A tryptophan on one helix stood out at the binding site of this target, a bacterial tetratrico peptide repeat group 5 domain-containing protein. All structures and effects on binding described here were computed, not measured.

Target sequence: MRLAEEFPDDASIHYQCAWSFDILGEEAKAVPFYEKAIKFGLPPQDLEGALLGLGSTYRTLGEYKKSKSTFLKGIELFPDNKAIQTFYSMTLYNLNEHSKAMELLLKCLIDTTKDPELSSYKKAIEFYSDKLDEIWK

Starting minibinder, 64 residues: SAEDDRRQIFRILVYIMIAEEDLRRGASREEVIAEAEEFLKRFKERVGDPKAEELLREFIESLR

Computed backbone of the complex, before any changes:
Amino acid sequence: MRLAEEFPDDASIHYQCAWSFDILGEEAKAVPFYEKAIKFGLPPQDLEGALLGLGSTYRTLGEYKKSKSTFLKGIELFPDNKAIQTFYSMTLYNLNEHSKAMELLLKCLIDTTKDPELSSYKKAIEFYSDKLDEIWK
Amino acid sequence: SAEDDRRQIFRILVYIMIAEEDLRRGASREEVIAEAEEFLKRFKERVGDPKAEELLREFIESLR
């Protein structure tokens, strides 16, 4: 990567290199460019995309603990980003944290739905979201 | 929008620089063309931007 070698501290160039390798399905090559982009400092909009991209890339590679850590940083910095939360739930599934994955997805669903029928059940879905294993007699 | 076009063009320019470095390191033109065509296909499917796509097509044709 001549641009990355000629401008080693340019976070934006590292981020775009990472994105290009992701598009090609070369996730292992994308990782170091994402990591350098984040380390060098990205403006918030790019940092948001880089954390989502790296977290998803780690997950694709089976690096589930690294994926979880990356998404948790993304949620801390960008708590309203529902895409980060959705991809995080997939990593939770891979870590066998299935109940937490379902809870998060159900909360994302009710927070983003525009469907009137689904909206009418928001309180019920929220109530059951962390009680999926409970038996009600 | 013009801002979206500029962003996608920047992404293509970075890809082209990757491809040019591969050529300088000894990759064959045929290998670089094949990868660039695959990248263009995936870019079109997932993002799509006619101006950025044309830029990459022009690069590919320059290698033939």

That tryptophan, W19, shared its helix with target Q16, S20, I23 and L24. The binder's first helix set F10, R11 and V14 against target Q16, with R11 also reaching W19 and I18 meeting target M1. Its second helix brought F39, F43 and V47 to the tryptophan, and E35, R42 and R46 to the patch formed by target I23 and L24.

Trial 1, E21D, gave a predicted gain and became the current lead. Binder E21, on the first helix, had no lasting partner, while the shorter aspartate just grazed target R2. A better-placed negative charge near that arginine may have helped, although so faint a contact explained little.

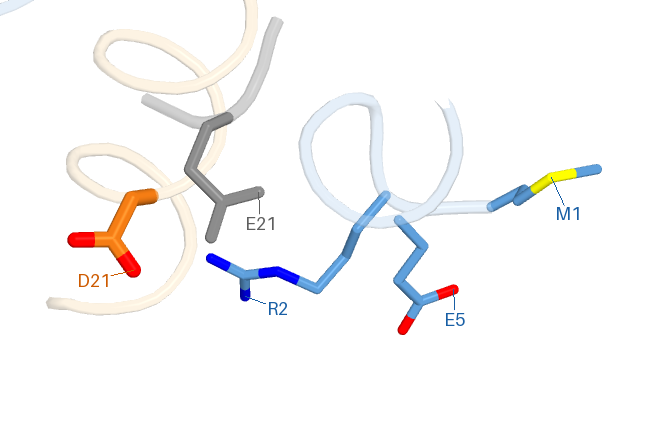
E21D beside target M1, R2 and E5, with the old side chain gray, the new one orange and target residues blue. Here and below, any dashes link polar atoms that lie close in one sampled model; the text follows the consensus of the predictions, so the two can differ.

Trial 2 combined R11S, L13Y and R42Q, and predicted binding was far weaker. Binder R11 had hydrogen-bonded to target Q16 and lain against W19, R42 had bonded to the backbone of target I23 and L24, and L13 had made no consistent contact. The variant could not be placed reliably, and no single substitution could be blamed.

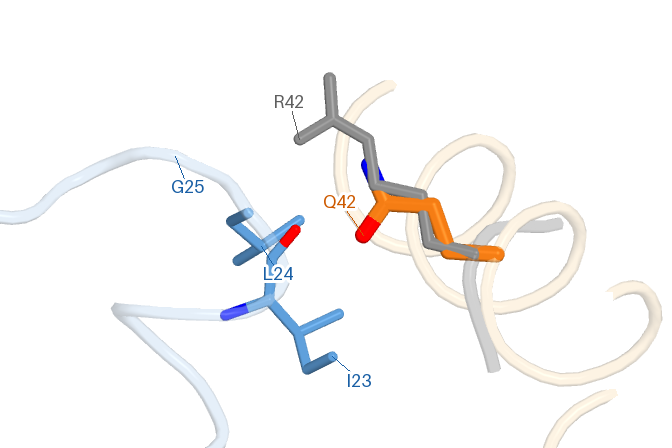
R42Q with target I23, L24 and G25.

In trial 3, R42K raised predicted affinity and was carried forward. The arginine's backbone hydrogen bonds and its contact with target L24 disappeared, leaving lysine resting on target I23 alone. The contacts did not explain the gain, but those hydrogen bonds were evidently dispensable.

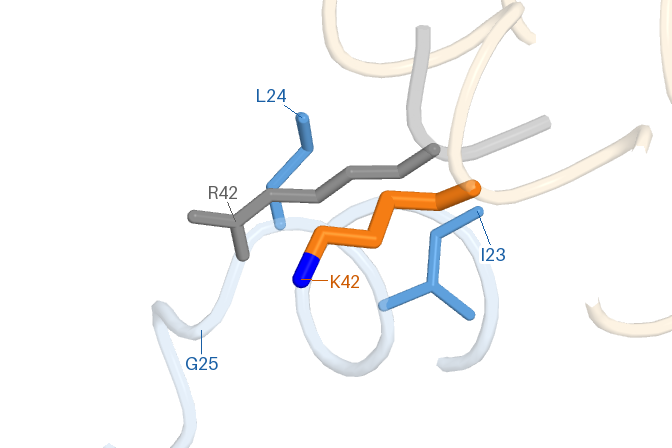
R42K with target I23, L24 and G25.

Trial 4 made R24E, F39Y and F43Y, which together were predicted to be advantageous and entered the current lead. Binder position 24 went from brushing target M1 to forming a salt bridge with target R2. Both tyrosines kept the phenylalanines' contacts, Y39 across target W19, S20, I23 and L24, and Y43 on W19, while binder R46 left target I23. The new charge pair or the more polar rings could have contributed, but this trial did not separate them.

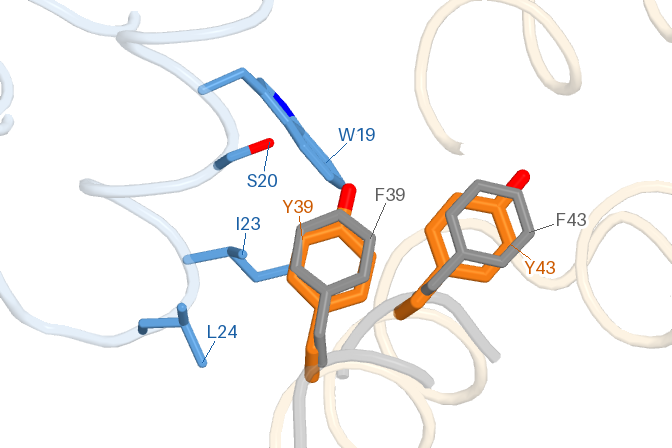
F39Y and F43Y with target W19, S20, I23 and L24.

Trial 5, E35R, left predicted binding about the same and was not kept. On the second helix, binder E35 had touched target L24 while sitting near the like charge of target E26. Arginine preserved the packing and formed a salt bridge with E26, a pairing that perhaps earned little in competition with water.

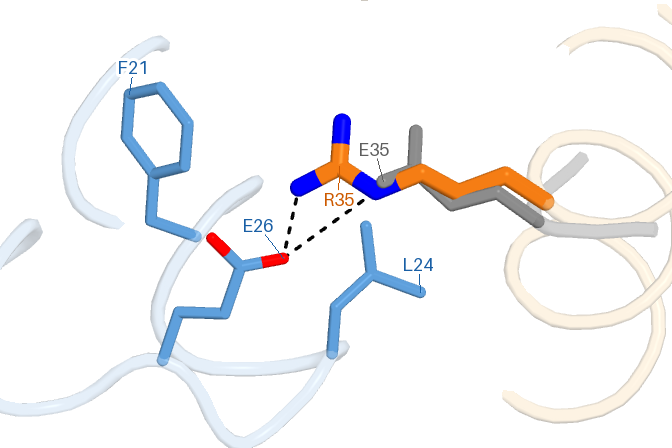
E35R with target F21, L24 and E26.

Y15F, Y39F and K42R, in trial 6, produced a predicted loss. Binder position 15 still skimmed target S20 and L24, and position 39 kept its partners. Binder R42 regained its backbone hydrogen bonds, and R46 returned to target I23. Undoing the favorable lysine of trial 3 was a plausible cause, although the missing hydroxyls could also have mattered.

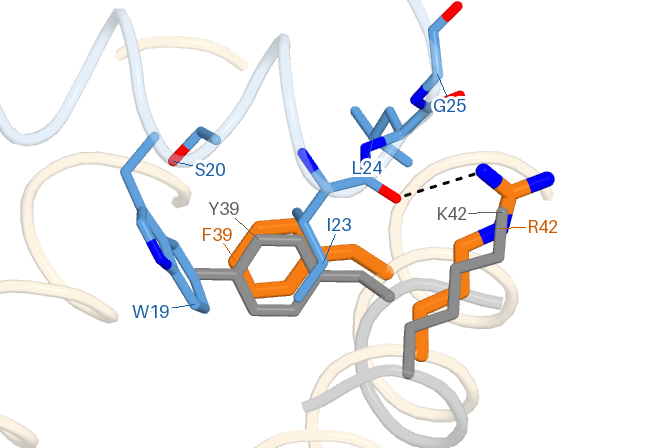
Y39F and K42R with target W19, S20, I23, L24 and G25.

With Y15E in trial 7, predicted affinity was much lower. Binder Y15 had only lightly met target S20 and L24, yet the glutamate variant had no dependable binding mode. A charge may have been unwelcome beside that leucine, or the ring may have supported the binder's own fold.

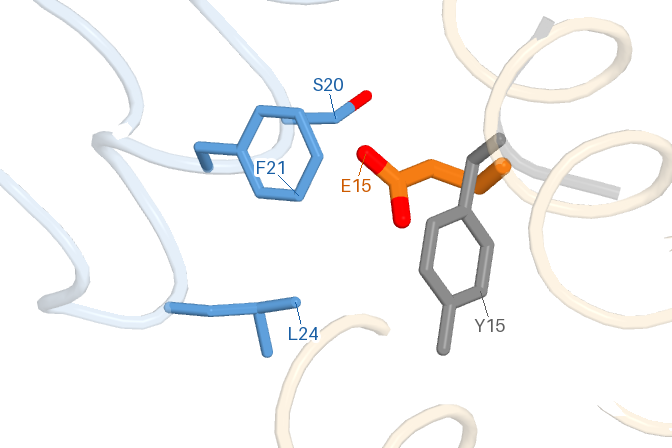
Y15E with target S20, F21 and L24.

Trial 8, E24A, was predicted to be tolerated, with no real change, so the current lead stood. Alanine gave up the salt bridge to target R2, and elsewhere binder F10 picked up target I13. The bridge appeared expendable, possibly because binder D21 also paired with R2 in the current lead.

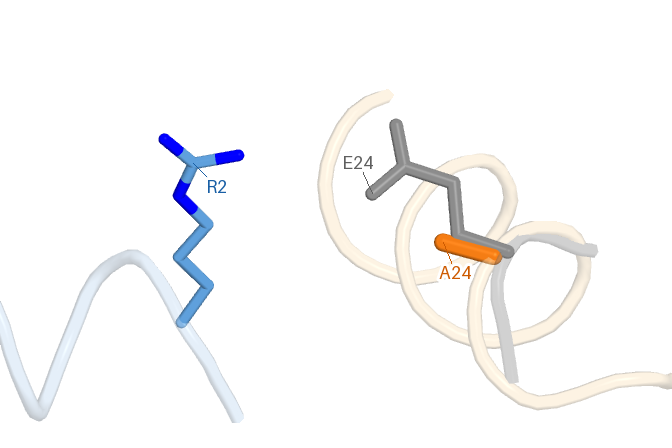
E24A with target R2.

Trial 9 tried E24S, which left predicted affinity essentially level and was not adopted. The bridge to target R2 was again lost and binder F10 again reached target I13, while binder Y39 gained a hydrogen bond to target S20. These changes were either minor or offset one another.

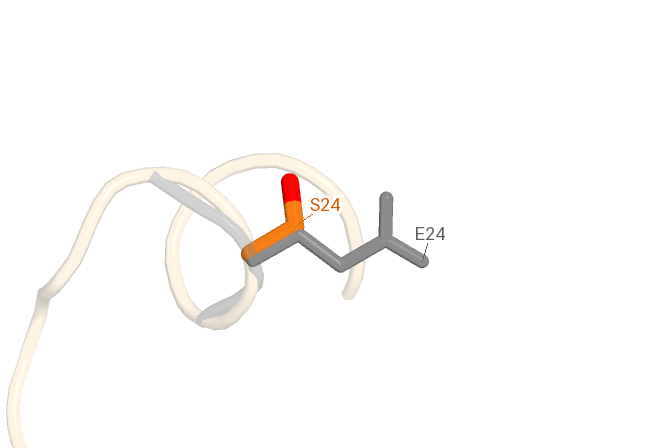
E24S on the binder, with no target residue near enough to be drawn.

Trial 10 brought F10M, R11Y and I18L together, for a large predicted loss. On the first helix, F10 had covered target S12 and Q16, R11 had engaged target Q16 and W19, and I18 had fitted against target M1 and C17. No trustworthy complex emerged, so the effect of reshaping the hydrophobic side chains could not be separated from that of removing the arginine.

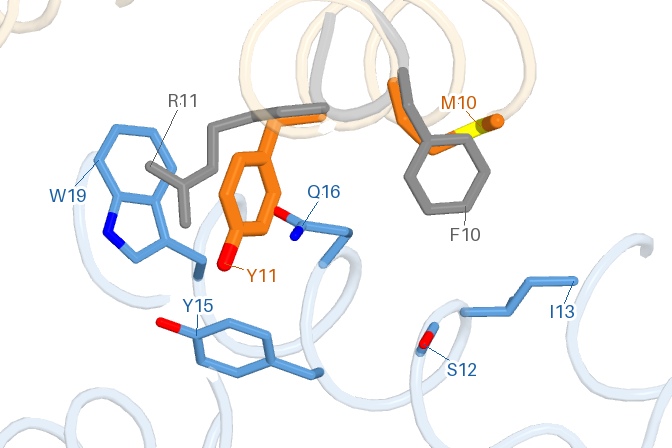
R11Y and F10M with target S12, I13, Y15, Q16 and W19.

In trial 11, R11K was predicted to be severely damaging. Arginine had hydrogen-bonded to target Q16 while lying against Q16 and W19, and with lysine the binder found no settled position. Positive charge alone was therefore insufficient. The flat guanidinium group, able to donate hydrogen bonds and lie along an aromatic ring, probably supplied what lysine lacked.

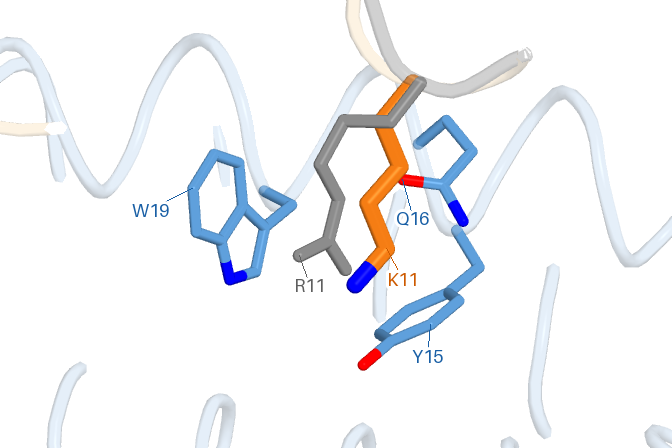
R11K with target Y15, Q16 and W19.

E24Y, in trial 12, made no appreciable difference to predicted binding and was left out. Tyrosine leaned on target R2 in place of the salt bridge, and binder F10 added target I13. Position 24 had thus accepted acidic, small and aromatic side chains alike.

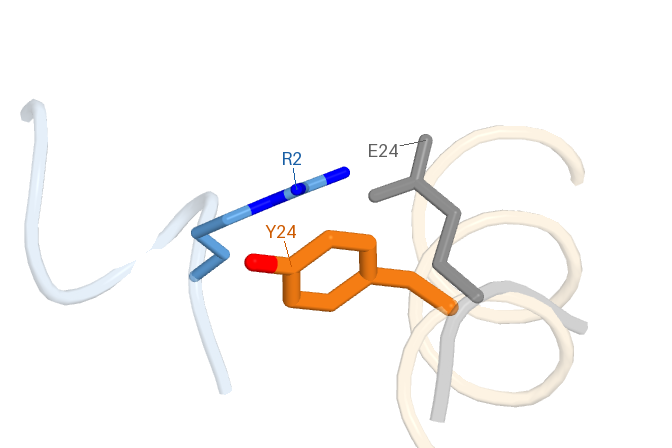
E24Y with target R2.

Trial 13, D21R, made predicted binding much weaker. The aspartate's salt bridge with target R2 vanished, and the new arginine found no stable partner. Binder I18 also lost target M1, while F10 gained target I13 and K42 bonded to the backbone of target I23. Repulsion between the two arginines may have loosened this end of the interface.

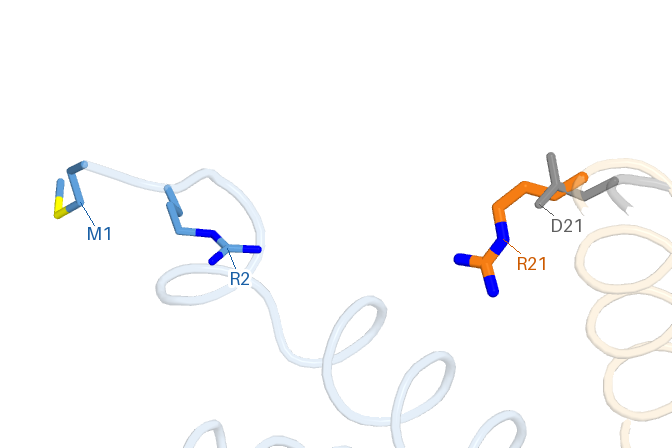
D21R with target M1 and R2.

Trial 14 combined R7E, E20G and E38Y, and predicted affinity fell steeply. Binder R7 had touched target Q45 and formed a salt bridge with D46, E38 had rested on target L24, and E20 had lacked a regular contact. The variant yielded no credible complex. Charge reversal opposite target D46 and a helix-weakening glycine were both reasonable suspects, but none of the substitutions was tested alone.

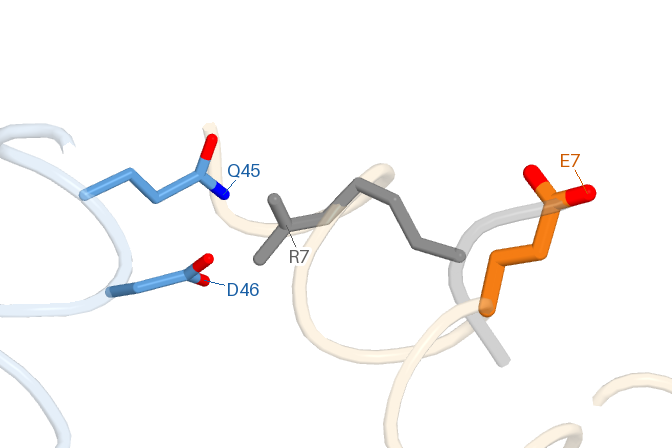
R7E with target Q45 and D46.

R7S, Y39F and Y43I followed in trial 15, with a heavy predicted loss. Serine could not reproduce binder R7's salt bridge to target D46, isoleucine removed a ring from beside target W19, and position 39 shed its hydroxyl. The binder's placement was too uncertain to show new contacts, and each substitution's share remained unknown.

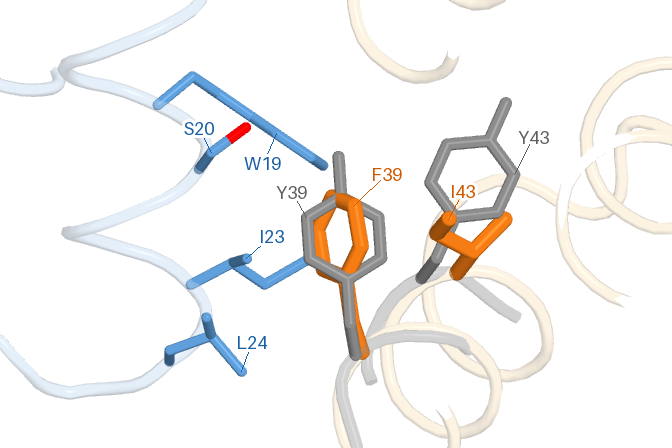
Y39F and Y43I with target W19, S20, I23 and L24.

Trial 16, R11V, was predicted to be highly damaging. No reliable bound arrangement remained. Short, nonpolar valine could not hydrogen-bond to target Q16 through its side chain and probably fell short of W19, which agreed with the lysine result in pointing to a specific need for arginine.

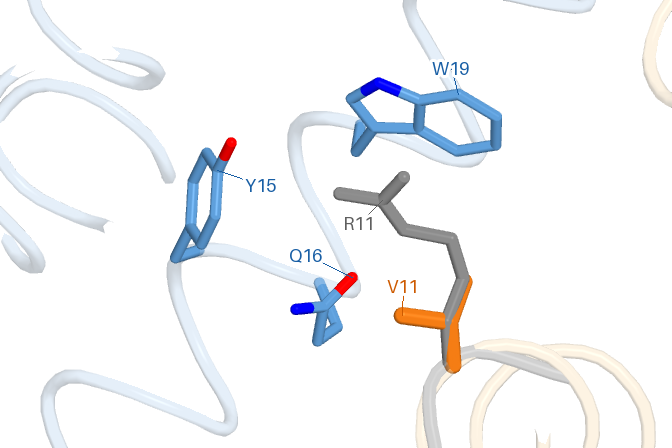
R11V with target Y15, Q16 and W19.

In trial 17, E24R, R25K and Y39F left predicted binding far weaker. Binder E24 had paired with target R2, R25 had grazed target E5, and Y39 had spanned the patch from target W19 to L24. The variant could not be positioned with confidence. Since R24 and F39 had both been present in earlier leads, the contacts did not readily explain the size of the loss.

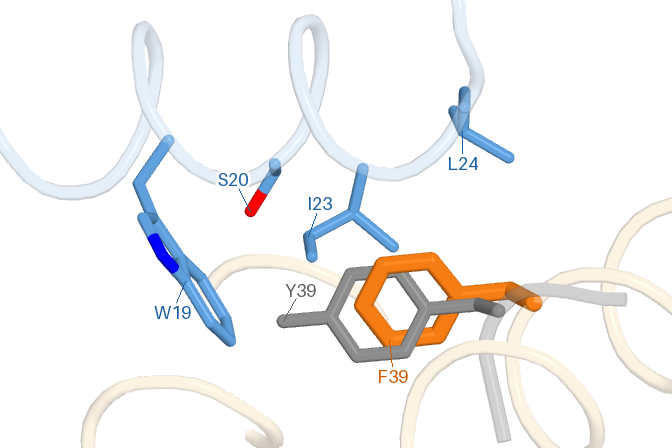
Y39F with target W19, S20, I23 and L24.

Trial 18 introduced Y39H, and predicted affinity dropped sharply. Tyrosine had covered target W19, S20, I23 and L24, whereas the histidine variant had no well-defined placement. Phenylalanine had made the same contacts as tyrosine, suggesting that histidine was too small or too polar for this largely hydrophobic surface.

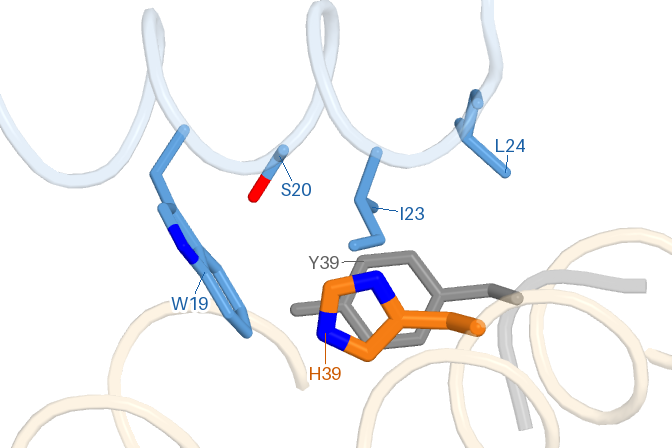
Y39H with target W19, S20, I23 and L24.

Trial 19, E35Q, was predicted to be roughly neutral, and the current lead stayed. Glutamine kept the contact with target L24 and removed the like charge near target E26. As with arginine in trial 5, relieving that apparent repulsion brought no clear benefit.

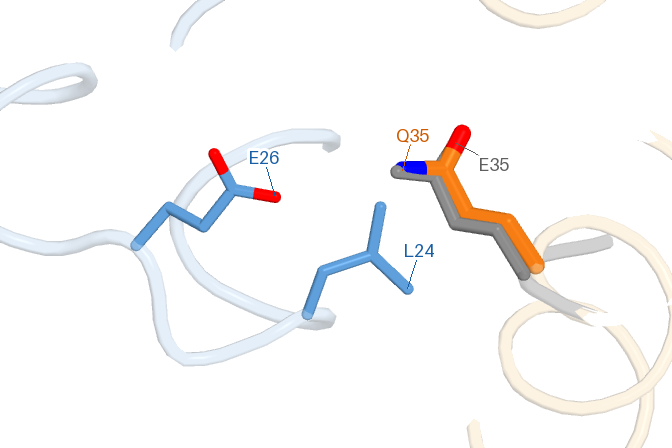
E35Q with target L24 and E26.

The best design overall came from trial 4 and carried E21D, R24E, F39Y, R42K and F43Y. Its predicted binding was far stronger than the starting design's, and its interface was modelled with confidence.

Final sequence: SAEDDRRQIFRILVYIMIAEDDLERGASREEVIAEAEEYLKKYKERVGDPKAEELLREFIESLR

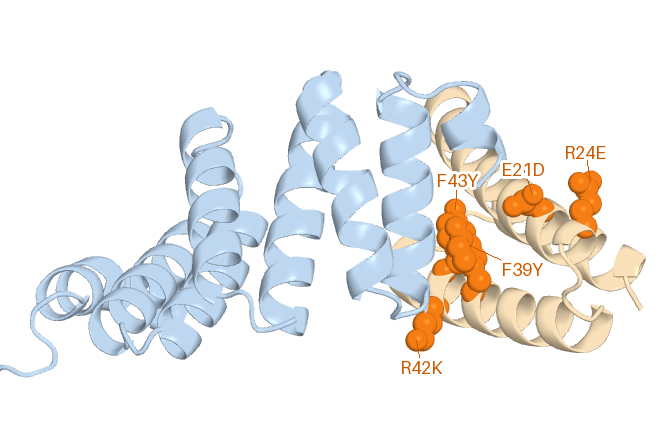
The whole final complex, with the target pale blue, the binder pale orange and side chains that differ from the start as orange spheres.

Taken together, the predictions favored a binder with arginine at position 11 against target Q16 and W19, a large aromatic ring at 39 across target W19, S20, I23 and L24, and aspartate at 21 facing target R2. Lysine was preferred to arginine at binder position 42. The best design also had tyrosines at 39 and 43, R7 paired with target D46, and a hydrophobic first-helix face of F10, V14, M17 and I18, although the value of the added hydroxyls and these other contacts was never isolated. Binder positions 24 and 35 were permissive in single substitutions, even when salt bridges were broken or made. The predictions argued against replacing binder R11, even with lysine, and against arginine at 21, histidine at 39 or glutamate at 15.